The target was a type II toxin-antitoxin system RelE/ParE family toxin from Flexithrix dorotheae.

Target sequence: MELYQVIFSHKAFEDVQEAVEWYEEQKQGLGIEFTLKLEEAKVLLESNPELYRKVEAEIRKMSLKKFPYALFYEIDEPAREVGIIAVLHHKRGPEVFKKRLKLE

Starting nanobody binder, numbered sequentially along the chain: QVQLVETGGGLVQAGGSLRLSCATSGFIFELFNMGWYRQAPGKERELVASITRDGRTNYADSVKGRFTISRDNAKNTISLEMNSLKPDDTAVYYCNIVLKGGRPVDNWGQGTQVTVSS

Predicted complex (target, then binder):
């Protein structure tokens, strides 16, 4: 019943900034639509982060609606936190988040 | 819906002070750089102050030393403390997300009028 706290890492923040900048360059207002879908995803992770499958070790992947991006995250159950480690276009995901976790 | 609600404007004498506030909703506030823009009658909207997600600030030359931007990530708000106001500061003030190069997103509140009389 208690919600998880969703926390974006510094590098995940940079991912979001890059995406919003890119979409706003493509069409006025499209970056805003990206932020709305991202907030919807955050709300879902606050309530039920275990719904989405693990793709590597403890890292889970949630695809964003309407946009070809996914959130990569892990759950810290003792702290009731969801850590977003990456927000990436589908073509980039595996190599980037592995590097951020230093699993190579 | 992304919402931006500006408050705190009013009529003041030159040399006076005002504090503007901007309440936001509909996006993950802590992920974005934010700023205050202003638009005087017949002029283009211009960025006057910005603050990064981690608190670094930047100011237009015309307001440096007189205006202070701050943010409160817990309340999803930004503020603009305006001191030593001049008639040239008269404008409608708007807050917005600040993208690279000082570019706003195309989603605006009603703004708040600041009028500085001589």
């Amino acid at each position: 019943m208690e919600l998880y706290q969703v926390i974006f890492s510094h590098k995940a923040f940079e991912d979001v900034q890059e995406a919003v900048e890119w979409y706003e360059e493509q069409k006025q207002g499209l970056g805003i639509e990206f932020t709305l879908k991202l907030e919807e995803a955050k709300v879902l992770l606050e309530s039920n982060p275990e719904l989405y499958r693990k793709v590597e070790a403890e890292i889970r992947k949630m695809s964003l609606k309407k946009f070809p991006y996914a959130l990569f995250y892990e759950i810290d159950e003792p702290a009731r936190e969801v850590g977003i480690i990456a927000v990436l276009h589908h073509k980039r995901g595996p190599e980037v988040f592995k590097k951020r976790l230093k699993l190579e | 819906q992304v919402q931006l609600v500006e408050t705190g404007g009013g009529l003041v004498q030159a040399g006076g002070s005002l504090r503007l506030s901007c309440a936001t909703s509909g996006f993950i506030f802590e992920l974005f750089n934010m700023g205050w823009y202003r638009q005087a009658p017949g002029k283009e909207r211009e960025l006057v102050a910005s603050i990064t997600r981690d608190g670094r600030t930047n100011y237009a030359d015309s307001v440096k030393g007189r205006f202070t931007i701050s943010r409160d990530n817990a309340k999803n708000t930004i503020s603009l403390e305006m001191n030593s106001l001049k008639p040239d500061d008269t404008a409608v003030y708007y807050c917005n997300i600040v993208l690279k190069g000082g570019r706003p997103v195309d989603n605006w509140g009603q703004g708040t009028q600041v009028t500085v009389s001589s």

All structures and effects on binding described here came from computation rather than measurement.

## Mutant G26T

With G26T in CDR1, predicted affinity held steady against the template (the best design so far), which was retained. Gly26 had grazed the target's Leu36 and Glu39, whereas threonine made no lasting contact. The binder's Phe27 gained target Phe8, Thr35 and Leu38 as its Ile28 lost Phe8, Leu38 and Glu39, an exchange that may have balanced out.

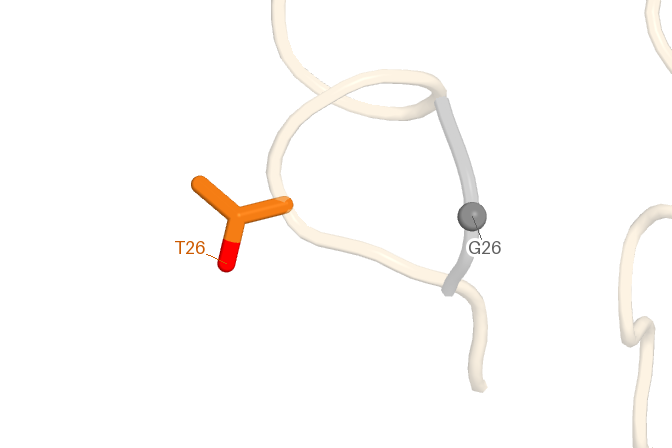
G26T, with the old binder overlaid on the new pose, the old residue gray and the new orange; no target residue (blue in other close-ups) is near enough to appear. In every panel, a dashed line is a polar contact in that particular model; the text goes by what most predictions agree on, which may be fewer bonds.

## Mutant V105L

The modelled affinity conferred by V105L in CDR3 about equalled that of the template, which stayed in place. Like valine, leucine rested against the target's Glu24 and Ile32, although the binder's Leu99 lost Glu24. The site apparently accepted a longer aliphatic side chain without rewarding it.

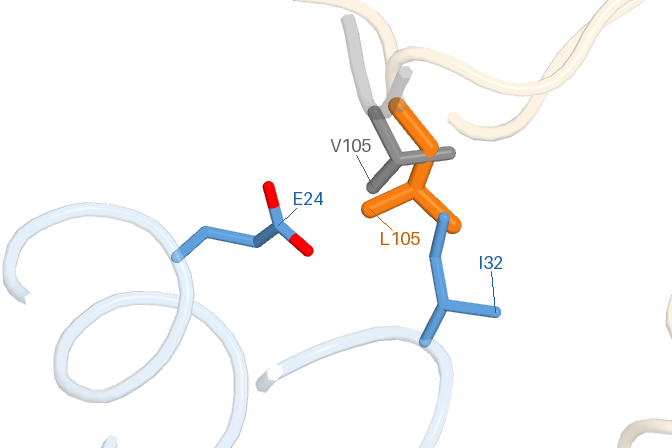
V105L with target Glu24 and Ile32.

## Mutant L31F

Under L31F in CDR1, predicted binding deteriorated, and the swap was dropped. Leu31 had nestled against the target's hydrophobic Phe8, Phe13 and Val16, with its backbone hydrogen-bonded to Gln17. Phenylalanine kept the hydrophobic partners and added Leu38, but the hydrogen bond disappeared and the binder's Phe32 lost target Val16. The ring may have been too bulky for the loop to seat as before.

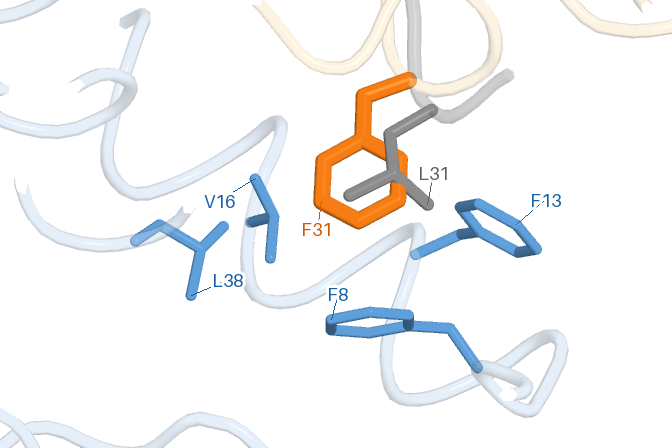
L31F with target Phe8, Phe13, Val16 and Leu38.

## Mutant L31W

The expected effect of L31W on affinity was detrimental, so leucine remained. Tryptophan likewise added target Leu38 and forfeited the Gln17 hydrogen bond. The binder shifted, its Phe32 reaching target Ile32 while its Ile28 left Phe8, Leu38 and Lys42. Extra bulk again seemed to come at the expense of neighboring contacts.

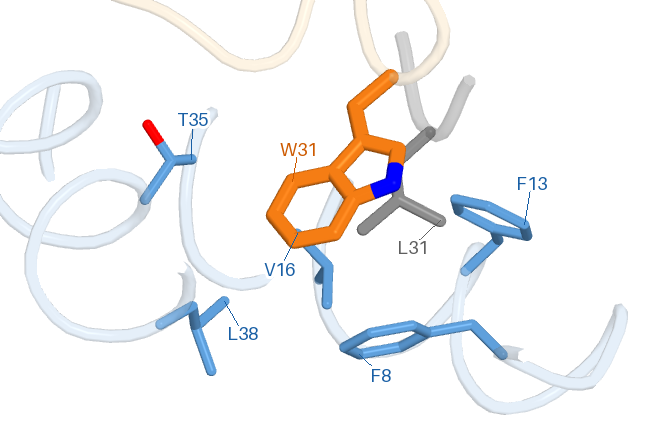
L31W with target Phe8, Phe13, Val16, Thr35 and Leu38.

## Mutant L99N

When the binder carried L99N in CDR3, predicted affinity fell sharply, and the swap was discarded. Leu99 had lain against the target's helical Glu21 and Glu24, but the mutant could not be placed reliably. Glutamate has nonpolar carbons beneath its charged tip, and leucine probably covered these better than a polar amide could.

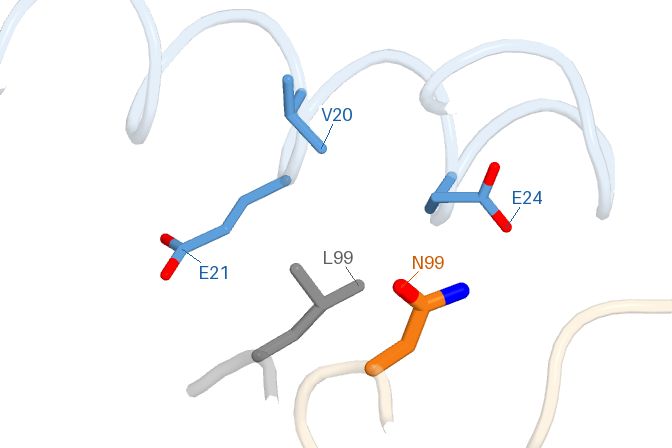
L99N with target Val20, Glu21 and Glu24.

## Mutant L99T

The computed affinity of L99T trailed that of the template, and leucine was kept. The shorter threonine touched target Glu21 but not Glu24. The binder's Lys100 traded its backbone hydrogen bond to Glu21 for a salt bridge to target Glu18, while the backbones of its Gly101 and Asp106 bonded to Glu21 and Glu24, respectively. These polar gains apparently did not replace leucine's packing.

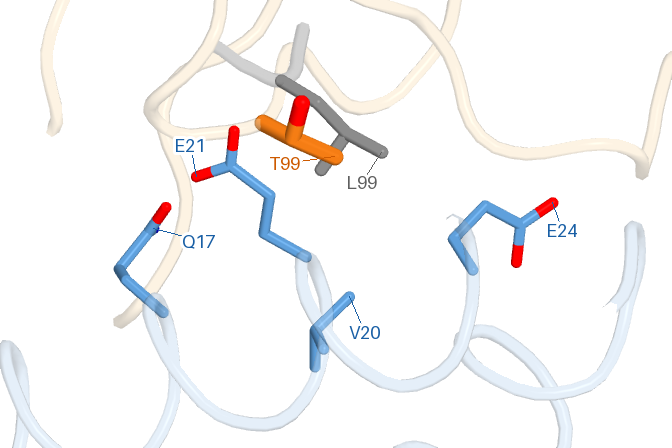
L99T with target Gln17, Val20, Glu21 and Glu24.

## Mutant G26W

With G26W, modelled binding was about level with the template, which was left unchanged. Unlike glycine, tryptophan packed against target Ile32 and Thr35, and the binder's Phe27 picked up Leu38, Glu39 and Lys42. However, binder Val2 lost target Ile32, and binder Ile28 lost Phe8 and Leu38. Contacts seemed to be redistributed with no net benefit.

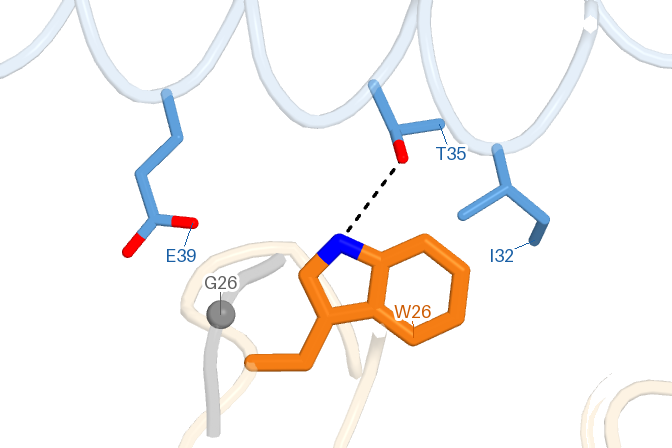
G26W with target Ile32, Thr35 and Glu39.

## Mutant D106G

The predicted effect of D106G in CDR3 was beneficial, and this mutant became the template. Asp106 had leaned on Gln28 in a target loop, whereas glycine formed a backbone hydrogen bond to Glu24. Glycine's flexibility may have eased that approach, and removing a negative charge beside an acidic helix may also have helped.

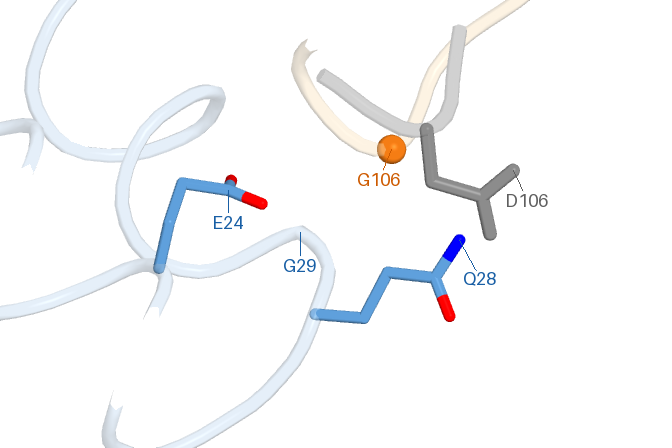
D106G with target Glu24, Gln28 and Gly29.

## Mutant N107H

Once N107H was added in CDR3, predicted affinity rose, and the D106G/N107H mutant became the template. Asparagine and histidine both packed against target Ile32, so no new partner explained the gain. The imidazole ring possibly covered this hydrophobic side chain better than the amide had.

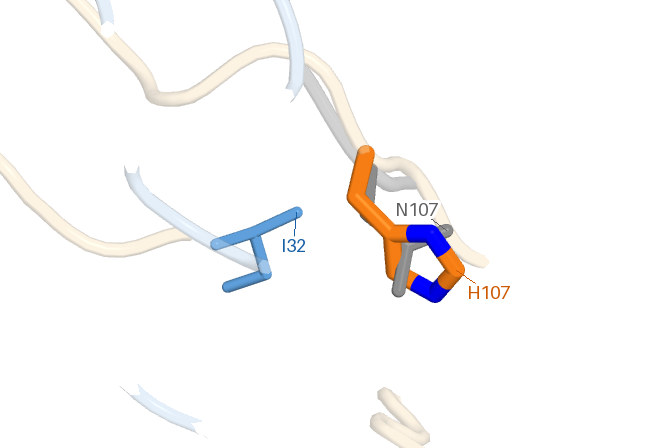
N107H with target Ile32.

## Mutant L99F

The modelled affinity conferred by L99F fell far short of the template's, and the swap was rejected. Phenylalanine kept target Glu21 but exchanged Glu24 for Val20. The binder's Arg53 gained a hydrogen bond to target His10, while its Phe32 lost a contact with Gln17. Together with the asparagine and threonine mutants, this suggested that the site required leucine's shape as well as its hydrophobicity.

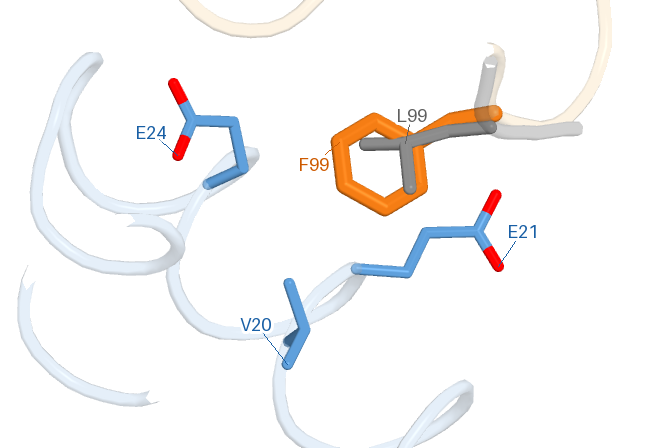
L99F with target Val20, Glu21 and Glu24.

## Mutant V105N

Under V105N, computed binding deteriorated markedly, so valine stayed. Asparagine still met target Glu24 and Ile32, but the binder's His107 lost Ile32. Since leucine had been tolerated here, a polar amide against the hydrophobic Ile32 was the likelier problem than size.

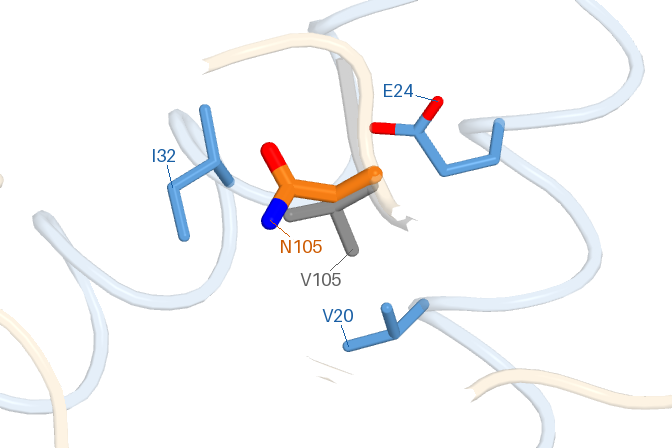
V105N with target Val20, Glu24 and Ile32.

## Mutant G26L

The expected effect of G26L on affinity was strongly detrimental, and glycine was retained. In this template Gly26 brushed target Thr35, Leu36 and Glu39, while leucine found no stable partner. The binder's Phe27 took over target Phe8, Leu38 and Glu39 from its Ile28. A similar exchange had been neutral with G26T on the earlier template, so the contacts did not explain the size of the loss.

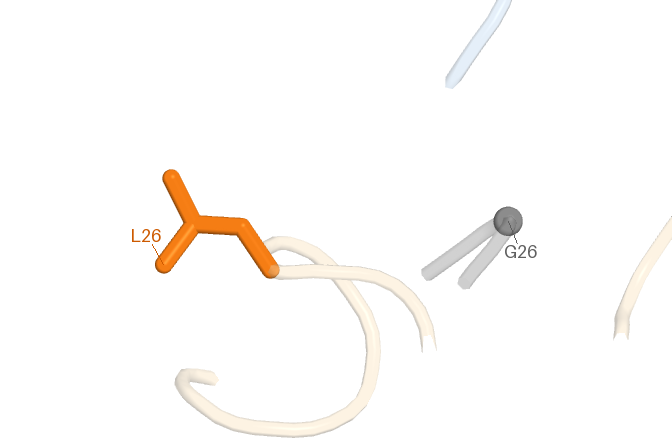
L26 of the G26L mutant, with the old binder overlaid on the new pose and no target residue near enough to appear.

## Mutant L31R

When the binder carried L31R, predicted affinity dropped steeply, and the swap was abandoned. No dependable binding arrangement emerged. Arginine's long, charged side chain was presumably ill suited to the hydrophobic patch of target Phe8, Phe13 and Val16 that leucine had occupied.

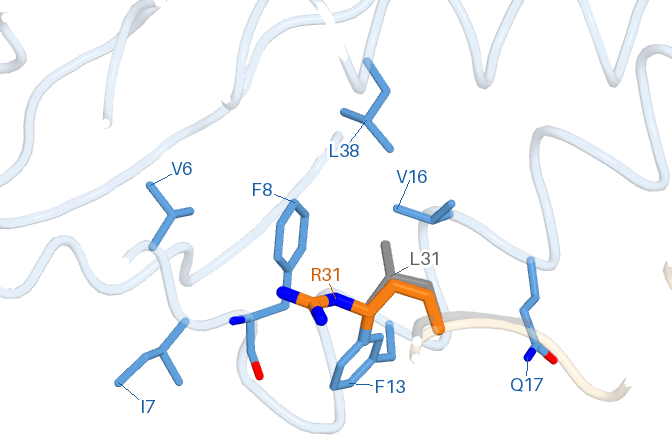
L31R with target residues including Phe8, Phe13, Val16, Gln17 and Leu38.

## Mutant G26V

The computed affinity of G26V lay far below that of the template, which was kept. Of glycine's light contacts, valine retained only target Glu39, and the binder's Ile28 lost target Phe8. Every swap at position 26 had separated Ile28 from Phe8, including the neutral ones, so that loss alone could not account for the result.

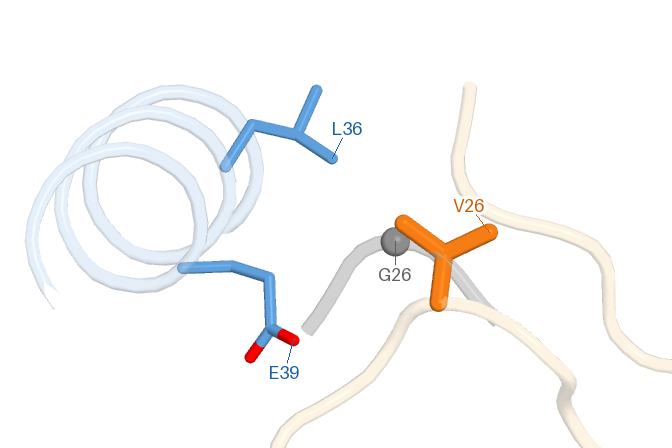
G26V with target Leu36 and Glu39.

## Mutant R103F

With R103F in CDR3, predicted binding held roughly steady, and the swap was not adopted. Arg103 had formed a salt bridge with target Glu25 in this template, and with Glu21 in the starting design. Phenylalanine made no persistent contact, while the binder's Leu99 gained target Val20. Either the salt bridge contributed little or the new packing offset its loss.

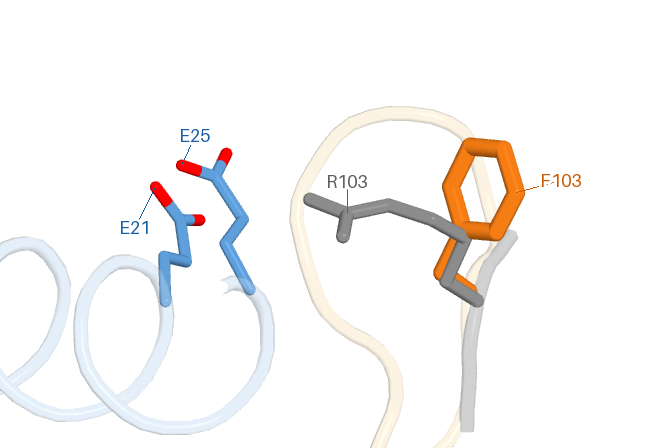
R103F with target Glu21 and Glu25.

## Mutant V105D

The modelled effect of V105D on affinity was severely detrimental, leaving the template unchanged. The mutant could not be positioned with confidence. Aspartate put a negative charge where valine had met the target's acidic Glu24 and hydrophobic Ile32, probably repelling the former and matching the latter poorly.

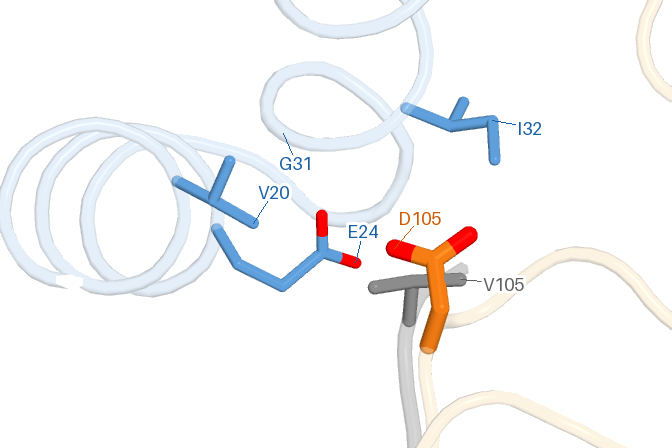
V105D with target Val20, Glu24, Gly31 and Ile32.

## Final design and target preferences

The best design overall was D106G/N107H. It was predicted to bind far better than the starting nanobody, and its interface was modelled with confidence.

Final sequence: QVQLVETGGGLVQAGGSLRLSCATSGFIFELFNMGWYRQAPGKERELVASITRDGRTNYADSVKGRFTISRDNAKNTISLEMNSLKPDDTAVYYCNIVLKGGRPVGHWGQGTQVTVSS

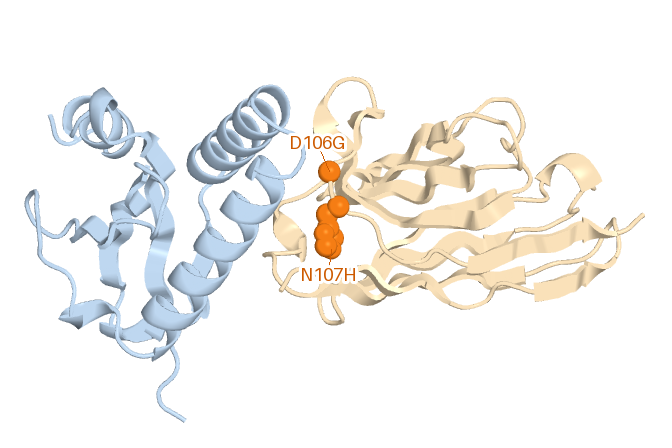
The final complex, with the target pale blue, the binder pale orange and the residues changed by D106G/N107H as orange spheres.

The predictions favored hydrophobic side chains of matching size against a largely helical target surface. In CDR1, Leu31 sat on target Phe8, Phe13 and Val16 and hydrogen-bonded through its backbone to Gln17. The binder's Ile28 covered target Phe8, Leu38, Glu39 and Lys42, and its Phe32 covered Val16, Gln17, Val20 and Thr35. Framework Val2 met target Ile32 and Leu36, and CDR2 Arg53 met Phe13. Of these binder positions, only 31 was varied.

In CDR3, the predictions favored leucine at 99 against target Glu21 and Glu24, valine or leucine at 105, glycine at 106 and histidine at 107. The backbones of binder Lys100 and Gly106 bonded to target Glu21 and Glu24, respectively, whereas the Arg103 salt bridge appeared replaceable. The predictions disfavored aromatic or positively charged side chains at 31, smaller polar or aromatic ones at 99, and polar or acidic ones at 105. Position 26 was best left as glycine, since no replacement improved predicted binding and leucine and valine greatly weakened it.